# A nanobody against a Streptomyces DciA family protein

Target sequence, possibly one domain of the protein: MTERRMVAPAADGSVLAQFNNILAAAAPELAGHVRAVQFDADIGRLDVTPDAPAYGTQLRWRAPELIEAANERVQGANVRAVHIQGPGPPRRPPTRPCIR

Starting nanobody (VHH): DVQLVESGGGLVHPGGSLRLSCAASGRTFGFYVMGWFRQAPGKDREFVAAIRWGGGPAYYADSVQGRFTISRDNDKNSVYLQMNSLKPEDTAVYYCAAQSSDGFTVLAEEYPYWGRGTQVTVSS

The two are predicted to dock like this:
């Protein structure tokens, strides 16, 4: 077994890739109602958005647990902030189409 | 305008206890979280503890978990930090801070409101 620094690909510990698991662990009542928008790995800021204002209220109460859950489940994530964005513009597609 | 005023700092021997207070005055509506940071000489300001303004669980830095307790008294617009089992490495200026943006953060740069600080010195 080699011990060189080629053991794991980057991104297996990605906060965005694990977000749904993190959310379910921290706040199962929010599962399916909150999306990760962006994670700034340089400063540790996770931007999230609820799909409705009522979930935003619950998300504010759970933000510290999101930080704890993310750091427990994603080695090296160093999440330090959760920013809650309001729901996006109503019924607008993204400015850029999603590529399969 | 908003003022945060810390009190309760001082000199204490290792193993001792202190209780810090932070009183908020002025426009305090819209605060989501209040917390404590500390800065030792020559070091960056570091997060210590925070509590949601309306209630809920507290959040602590690993270095103080189990020794420090944050609490609040919303009738007095105040938060408190009970510091037990103090160590020389707890020596720092302790700052009260408040977060008014939506979310939660341990990044000092994201707290817009700060007190002037109170010195805590743990020494024999």
């Amino acid at each position: 077994m080699t011990e060189r620094r080629m053991v794991a690909p980057a991104a297996d510990g990605s906060v965005l890739a694990q977000f749904n698991n993190i959310l379910a662990a921290a706040a199962p009542e929010l599962a399916g109602h909150v999306r990760a928008v962006q994670f700034d790995a340089d400063i540790g800021r996770l931007d999230v958005t609820p799909d409705a204002p009522a979930y935003g209220t619950q998300l504010r109460w759970r933000a510290p647990e999101l930080i704890e859950a993310a750091n427990e489940r994603v080695q090296g994530a160093n999440v330090r902030a959760v920013h809650i964005q309001g729901p996006g513009p109503p019924r607008r597609p993204p400015t850029r189409p999603c590529i399969r | 305008d908003v003022q945060l005023v810390e009190s309760g700092g001082g000199l204490v021997h290792p193993g001792g206890s202190l209780r810090l207070s932070c009183a908020a005055s002025g426009r305090t509506f819209g605060f989501y979280v209040m917390g404590w940071f500390r800065q030792a000489p020559g070091k960056d300001r570091e997060f210590v503890a925070a509590i949601r303004w309306g209630g809920g669980p507290a959040y602590y830095a690993d270095s103080v978990q189990g020794r420090f307790t944050i609490s609040r008294d919303n009738d007095k617009n105040s938060v408190y930090l009970q510091m037990n089992s103090l160590k020389p490495e707890d020596t720092a200026v302790y700052y009260c801070a408040a977060q008014s943006s939506d979310g939660f953060t341990v990044l000092a740069e994201e707290y817009p409101y700060w007190g002037r600080g109170t010195q805590v010195t743990v020494s024999s």

The site on this DciA family protein spans a helical stretch from Arg60 to Glu68 and a strand from Ala81 to Ile84, with Ile43, Arg45 and Arg80 alongside. The nanobody's CDR2 lies against the helix, while CDR3 runs along the strand and also reaches the helix. Numbering is sequential along each chain and follows no antibody scheme.

All structures and binding effects here are computed, and none is measured. Each step makes substitutions in the parent, meaning the best nanobody so far, and is compared with it.

## CDR2 and CDR3 across the helix and strand

Step 1 makes Leu107→His in CDR3, and the binder ends up with far worse predicted binding. The parent's leucine rests against target Arg80, whose side chain offers a hydrocarbon stem as well as a charge. A polar ring may suit that surface less well, although the variant has no reliable placement in which to check this.

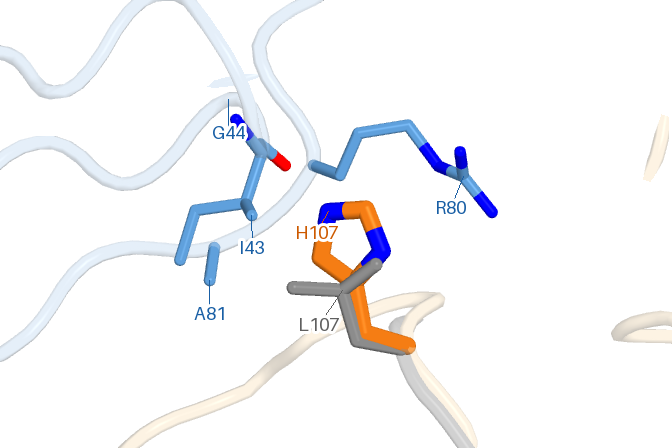
Leu107→His is overlaid on the parent's pose near target Ile43, Arg80 and Ala81, with the old side chain gray, the new one orange and target residues blue. Here and below, any dashes link polar atoms that lie close in one sampled model; the text counts only contacts that most of the models share.

Step 2 combines Tyr32→Ile in CDR1 with Gly54→Ser and Tyr59→Lys in CDR2, and is classed by prediction as strongly affinity-reducing. Binder Tyr32 and Gly54 only graze target Arg60 and Trp61, respectively, whereas Tyr59 lies against target Pro64 and Glu68. Lysine could in principle pair with the glutamate, but it gives up a flat ring of the kind that sits well on proline. The complex becomes uncertain, and no single substitution can be blamed.

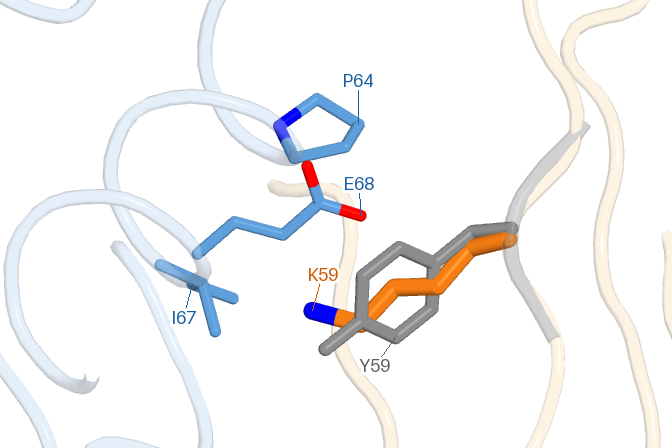
Tyr59→Lys is overlaid on the parent's pose beside target Pro64, Ile67 and Glu68.

In step 3, Gly55→Ile in CDR2 with Val106→Arg and Glu110→Tyr in CDR3 is expected to make a much looser binder. In the parent, Gly55 brushes target Trp61, Val106 leans on target Arg80 and shares a backbone hydrogen bond with it, and Glu110 hydrogen-bonds to target His83. An arginine beside Arg80 could bring charge repulsion, but that is only one candidate, and the new contacts cannot be assigned.

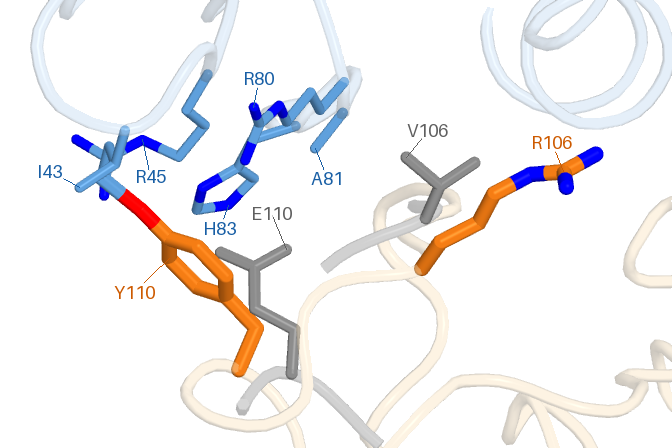
Glu110→Tyr and Val106→Arg are shown with target Arg45, Arg80 and His83.

As for step 4, Gly56→Phe in CDR2 with Asp102→Trp and Thr105→Asp in CDR3, the modelled binding ends up far worse. Binder Asp102 forms a salt bridge with target Arg60, touches target Ile84 and pairs with its backbone, so it links helix and strand. Tryptophan cannot supply that charge. The step also puts an acid where Thr105 meets nonpolar target Ala81, and a large ring where Gly56 skims target Trp61. No dependable pose remains.

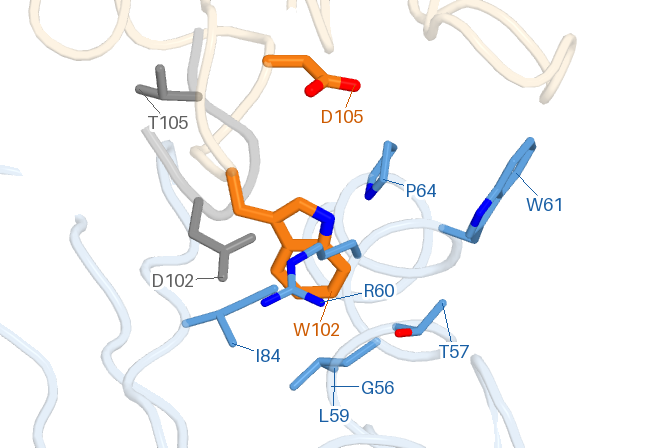
Asp102→Trp and Thr105→Asp are overlaid on the parent's pose near target Arg60, Pro64 and Ile84.

Step 5 brings Arg52→Ser and Gly56→Leu in CDR2 together with Leu107→Phe, and the prediction classes it as strongly affinity-reducing. Binder Arg52 lies along target Arg60 and hydrogen-bonds to its backbone, which serine is probably too short to do. The other substitutions add bulk near target Trp61 and Arg80. With the variant's position unresolved, their shares of the loss are unknown.

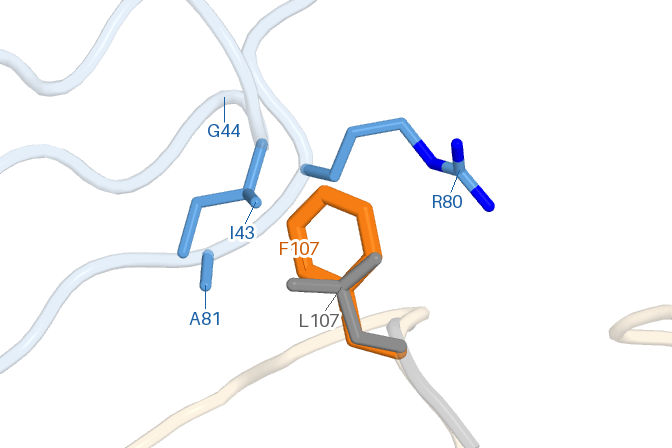
Leu107→Phe is overlaid on the parent's pose beside target Ile43, Arg80 and Ala81.

Gly55→Ser, Tyr59→Lys and Asp102→Glu, in step 6, likely loosen predicted binding a great deal. Glutamate keeps the charge that pairs with target Arg60, but its extra methylene may misplace the carboxylate. The ring over target Pro64 is also removed again, and a small side chain appears near target Trp61. The variant has no trustworthy pose to separate these possibilities.

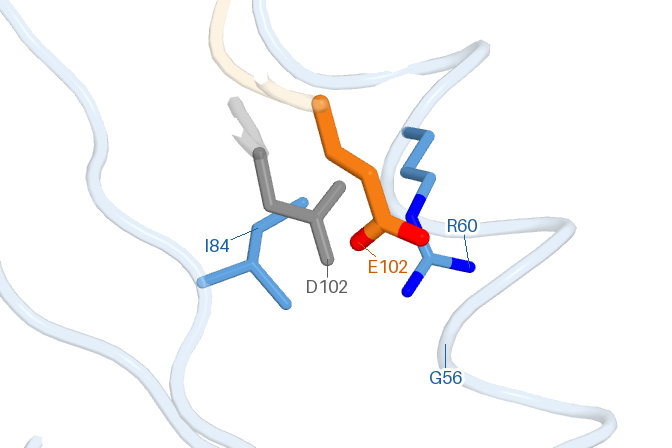
Asp102→Glu is overlaid on the parent's pose with target Arg60 and Ile84.

With step 7, Tyr59→Phe plus Gly103→Asp and Leu107→Phe, the binder ends up binding far worse in the prediction. Phenylalanine keeps the ring that meets target Pro64 and Glu68, dropping only the hydroxyl. Binder Gly103 in CDR3 sits lightly against target Val82 and Ile84, a nonpolar setting that may not welcome an acid, and position 107 again grows beside target Arg80. The docking is uncertain, and the hydroxyl's own value stays untested.

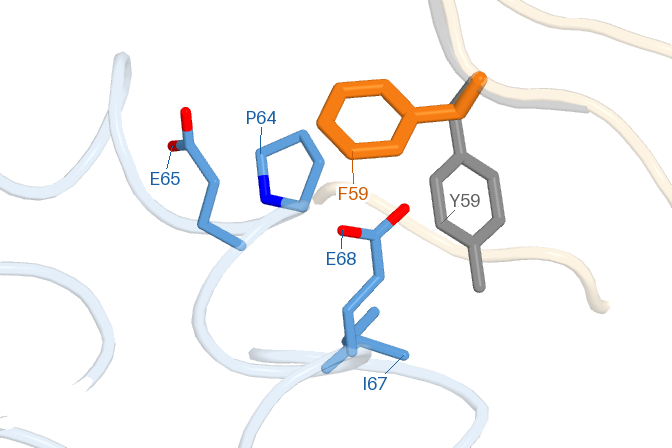
Tyr59→Phe is overlaid on the parent's pose near target Pro64, Glu65, Ile67 and Glu68.

## Around target Pro64 and the neighbouring strand

Step 8 makes Phe104→Tyr alone, in CDR3, and its computed classification is strongly affinity-reducing. The parent's ring nestles against target Pro64 and Ile67 while its backbone hydrogen-bonds to target Val82. Adding just a hydroxyl leaves the complex without a credible arrangement. A plausible inference is that this nonpolar spot needs a close fit and offers neither room nor a partner for a polar tip.

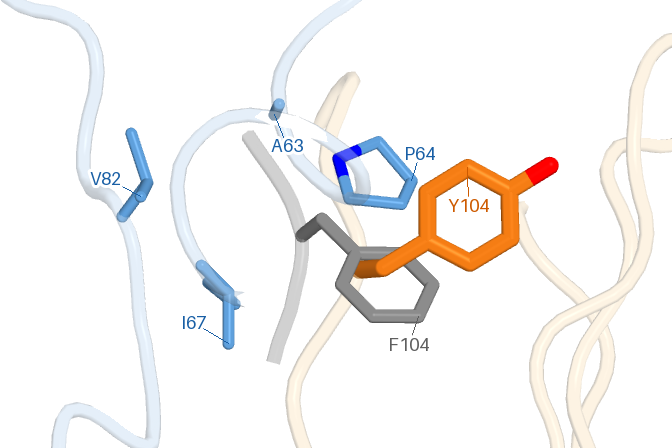
Phe104→Tyr is overlaid on the parent's pose among target Ala63, Pro64, Ile67 and Val82.

In step 9, Arg52→Glu, Phe104→Leu and Val106→Asp are predicted to give a much looser binder. The acids might seem good partners for target Arg60 and Arg80, but the parent holds those arginines here through backbone hydrogen bonds and close side-chain contact. Leucine also offers target Pro64 and Ile67 less surface than phenylalanine does. The variant cannot be placed reliably, so any of these changes could be responsible.

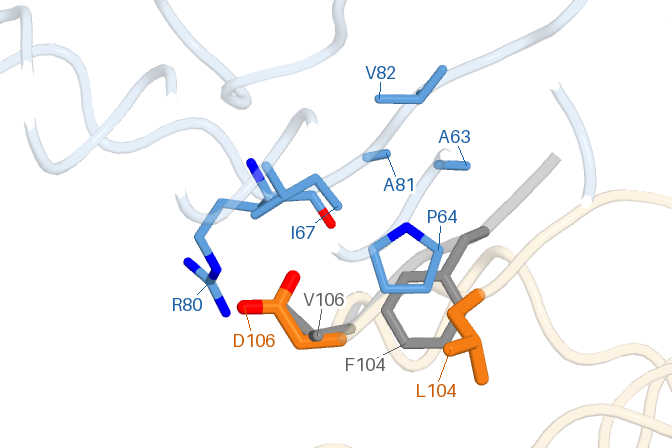
Phe104→Leu and Val106→Asp are overlaid on the parent's pose near target Pro64, Ile67, Arg80 and Val82.

As for Phe104→Pro in step 10, predicted binding ends up worse. Proline removes the aromatic ring from target Pro64 and Ile67, and it has no backbone NH to offer the strand at target Val82. Again the pose is uncertain. The penalty is smaller than for tyrosine, which the contacts do not explain.

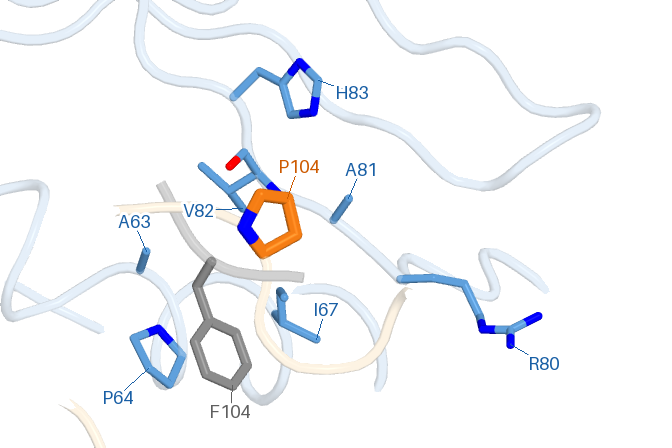
Phe104→Pro is overlaid on the parent's pose with target Pro64, Ile67 and Val82.

Step 11, with Arg52→Asn, Thr105→Leu and Leu107→Phe, falls in the strongly affinity-reducing class of predictions. Asparagine can donate hydrogen bonds but lacks arginine's reach toward the backbone of target Arg60. The CDR3 substitutions enlarge the side chains facing target Ala81 and Arg80 and could crowd the strand, though no clear pose emerges to confirm it.

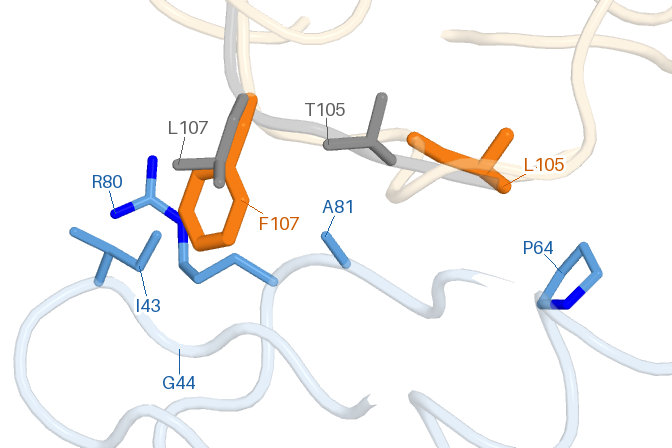
Leu107→Phe and Thr105→Leu are overlaid on the parent's pose near target Ile43, Arg80 and Ala81.

## Around target Arg60

Step 12 makes Phe31→Asp in CDR1, which is expected to give a much tighter binder. The phenylalanine has no lasting contact with the target, whereas the aspartate forms a salt bridge with target Arg60. Binder Arg52 now also has its positive charge near Arg60, and the added acid may help offset that repulsion. This variant becomes the parent.

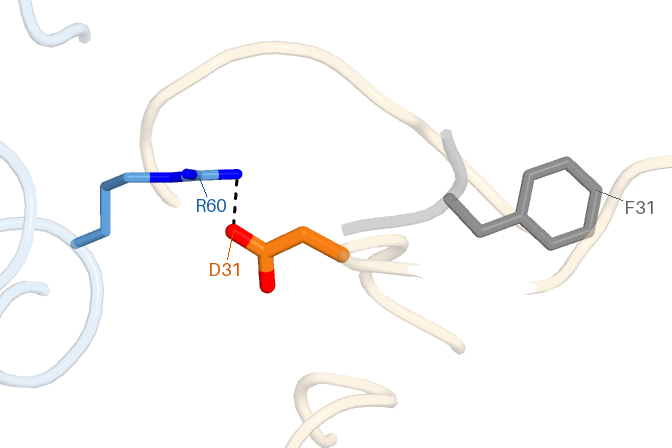
Phe31→Asp is shown with target Arg60, the earlier binder overlaid on the new pose.

With Ser101→Pro in CDR3, step 13, the binder ends up with far worse computed binding. Serine makes no consistent target contact. Proline grazes target Arg60, and binder Phe104 gains contact with target Ala63, so the contacts do not account for the loss. Proline may restrict the backbone just before Asp102 in an unhelpful way.

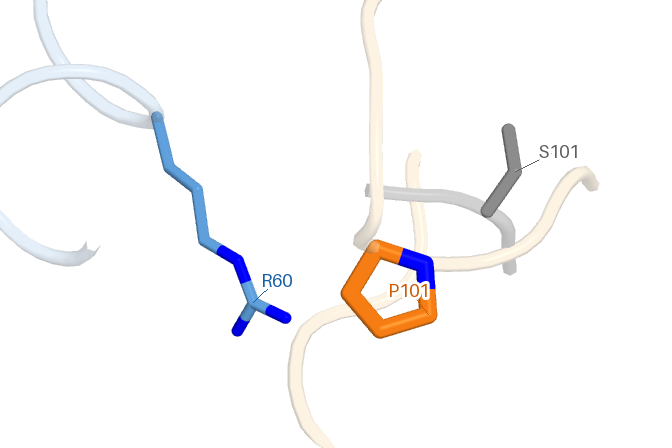
Ser101→Pro is shown beside target Arg60.

Step 14 combines Pro57→Tyr and Tyr59→Gln in CDR2 with Asp102→Glu, and is predicted to be strongly affinity-reducing. In this parent, Pro57 rests on target Pro64 and Glu65, and Tyr59 covers target Pro64, Ile67 and Glu68. Both helix contacts are reshaped while the acid that pairs with target Arg60 is lengthened. The binding mode becomes unclear, and as in step 6 the glutamate cannot be judged separately.

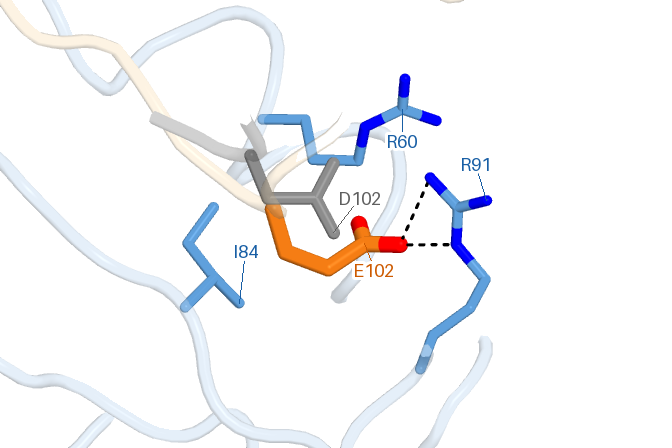
Asp102→Glu is shown with target Arg60, Ile84 and Arg91.

## The strand edge and the rim of the site

In step 15, Gly55→Arg, Val106→Ile and Leu107→Val likely make a looser binder, according to the prediction. Binder Arg55 settles against target Trp61, which glycine only brushed. Ile106 keeps the backbone hydrogen bond to target Arg80, and both it and Val107 still touch that residue. The hydrogen bond from binder Glu110 to target His83 disappears, however. That loss or the shorter side chain at 107 may outweigh the new contact.

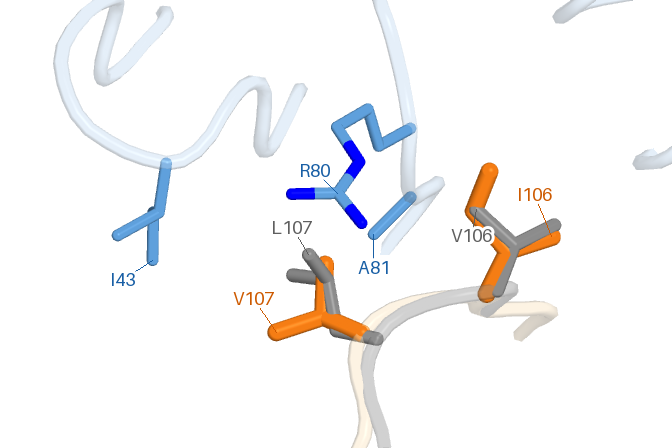
Leu107→Val and Val106→Ile are shown with target Ile43, Arg80 and Ala81.

As for Gly103→Ile in step 16, the modelled binding ends up far worse. Glycine's light contact with target Val82 and Ile84 might suggest space for a hydrophobic side chain, yet the variant finds no convincing pose. Together with step 7, this suggests that the loop needs glycine's small size or backbone freedom to lie against the strand.

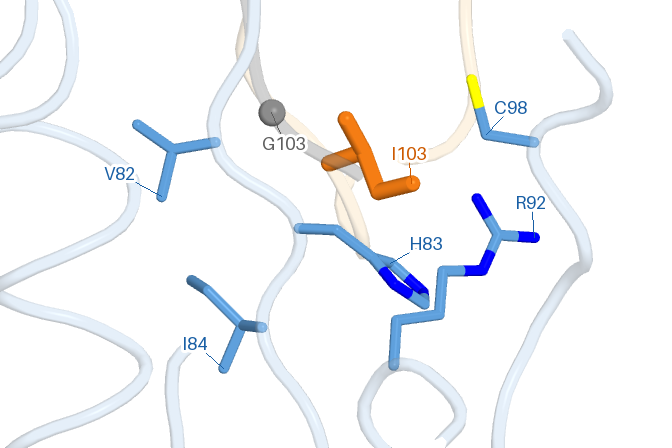
Gly103→Ile is shown near target Val82, His83 and Ile84.

Step 17, Asp31→Trp, is classed by prediction as strongly affinity-reducing. The salt bridge to target Arg60 goes, and the tryptophan instead touches target Pro93, outside the main site. Both phenylalanine and tryptophan fare much worse here than aspartate, which suggests that this position benefits from negative charge more than from aromatic surface.

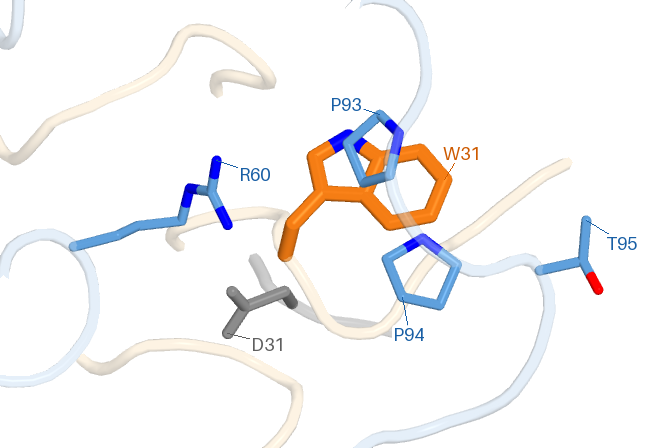
Asp31→Trp is shown with target Arg60, Pro93, Pro94 and Thr95.

Asp31→Ser, Phe104→Met and Leu107→Phe, in step 18, are expected to make a much looser binder. Serine is small and polar but cannot form a salt bridge with target Arg60. Methionine replaces the rigid ring on target Pro64 with a flexible chain, and phenylalanine again adds bulk at target Arg80. The placement is unreliable, and the causes cannot be separated.

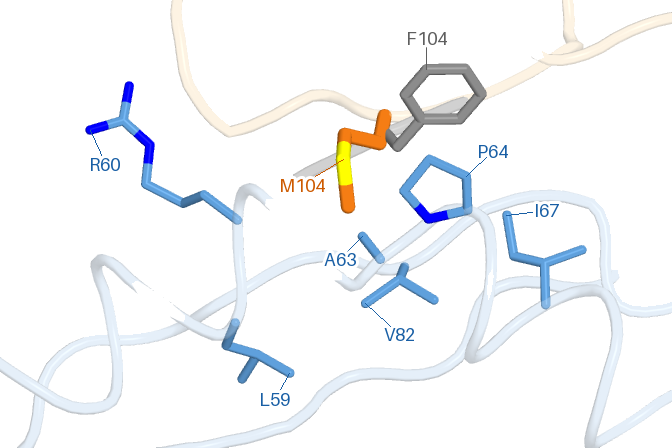
Phe104→Met is overlaid on the parent's pose among target Ala63, Pro64, Ile67 and Val82.

With step 19, Thr105→Ser, Val106→Ile and Pro112→Asp in CDR3, the binder ends up with better predicted binding. Ser105 still meets target Ala81, and Ile106 retains both the side-chain contact and the backbone hydrogen bond with target Arg80. Position 112 has no persistent target contact before or after, so the contacts leave the gain unexplained. Val106→Ile also appears in the unfavorable step 15, and no substitution can be credited alone. All three are carried forward.

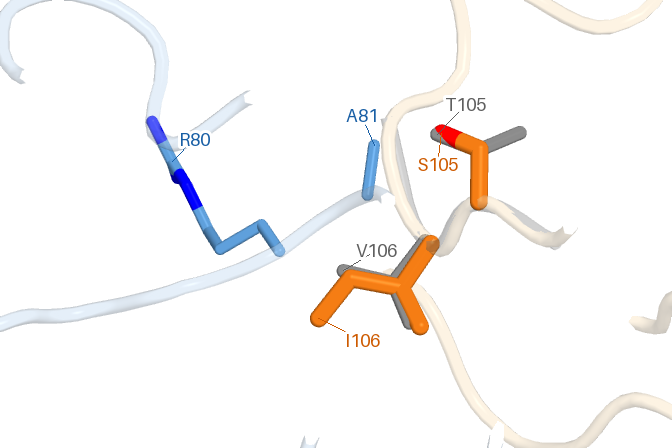
Thr105→Ser and Val106→Ile are shown with target Arg80 and Ala81.

## The interface as a whole

The best design comes from step 19 and carries Phe31→Asp, Thr105→Ser, Val106→Ile and Pro112→Asp. Its predicted binding is far better than the starting nanobody's, and its interface is modelled with confidence.

Final sequence: DVQLVESGGGLVHPGGSLRLSCAASGRTFGDYVMGWFRQAPGKDREFVAAIRWGGGPAYYADSVQGRFTISRDNDKNSVYLQMNSLKPEDTAVYYCAAQSSDGFSILAEEYDYWGRGTQVTVSS

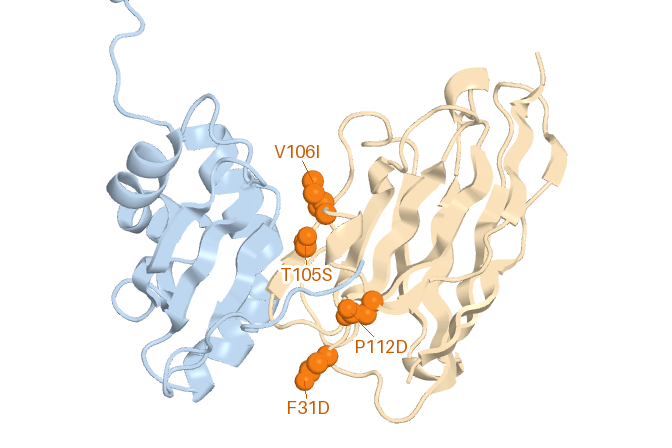
The whole final complex is shown with the target pale blue, the binder pale orange and the side chains that differ from the start as orange spheres.

The predictions favor a CDR3 whose backbone pairs with the target's strand, through binder Asp102 to Ile84, Phe104 to Val82 and Ile106 to Arg80. Along it they favor glycine at 103, phenylalanine at 104 against target Ala63 and Pro64, a small side chain at 105 over target Ala81, and aliphatic residues at 106 and 107 against target Arg80. On the helix, the favored designs keep the rings of binder Pro57 and Tyr59 around target Pro64.

At target Arg60, the predictions favor acidic partners, with Asp102 forming a salt bridge and binder Arg52 holding the backbone. Aspartate at binder position 31 gives the only gain traced to a single substitution, although its salt bridge is not among the final model's steady contacts.

The clearest things to avoid, on these predictions, are aromatics at 31, proline at 101, isoleucine at 103, tyrosine or proline at 104, and histidine at 107. Replacing Arg52, Tyr59 or Asp102 and adding bulk at the CDR2 glycines also look unfavorable, but that evidence comes only from combined substitutions.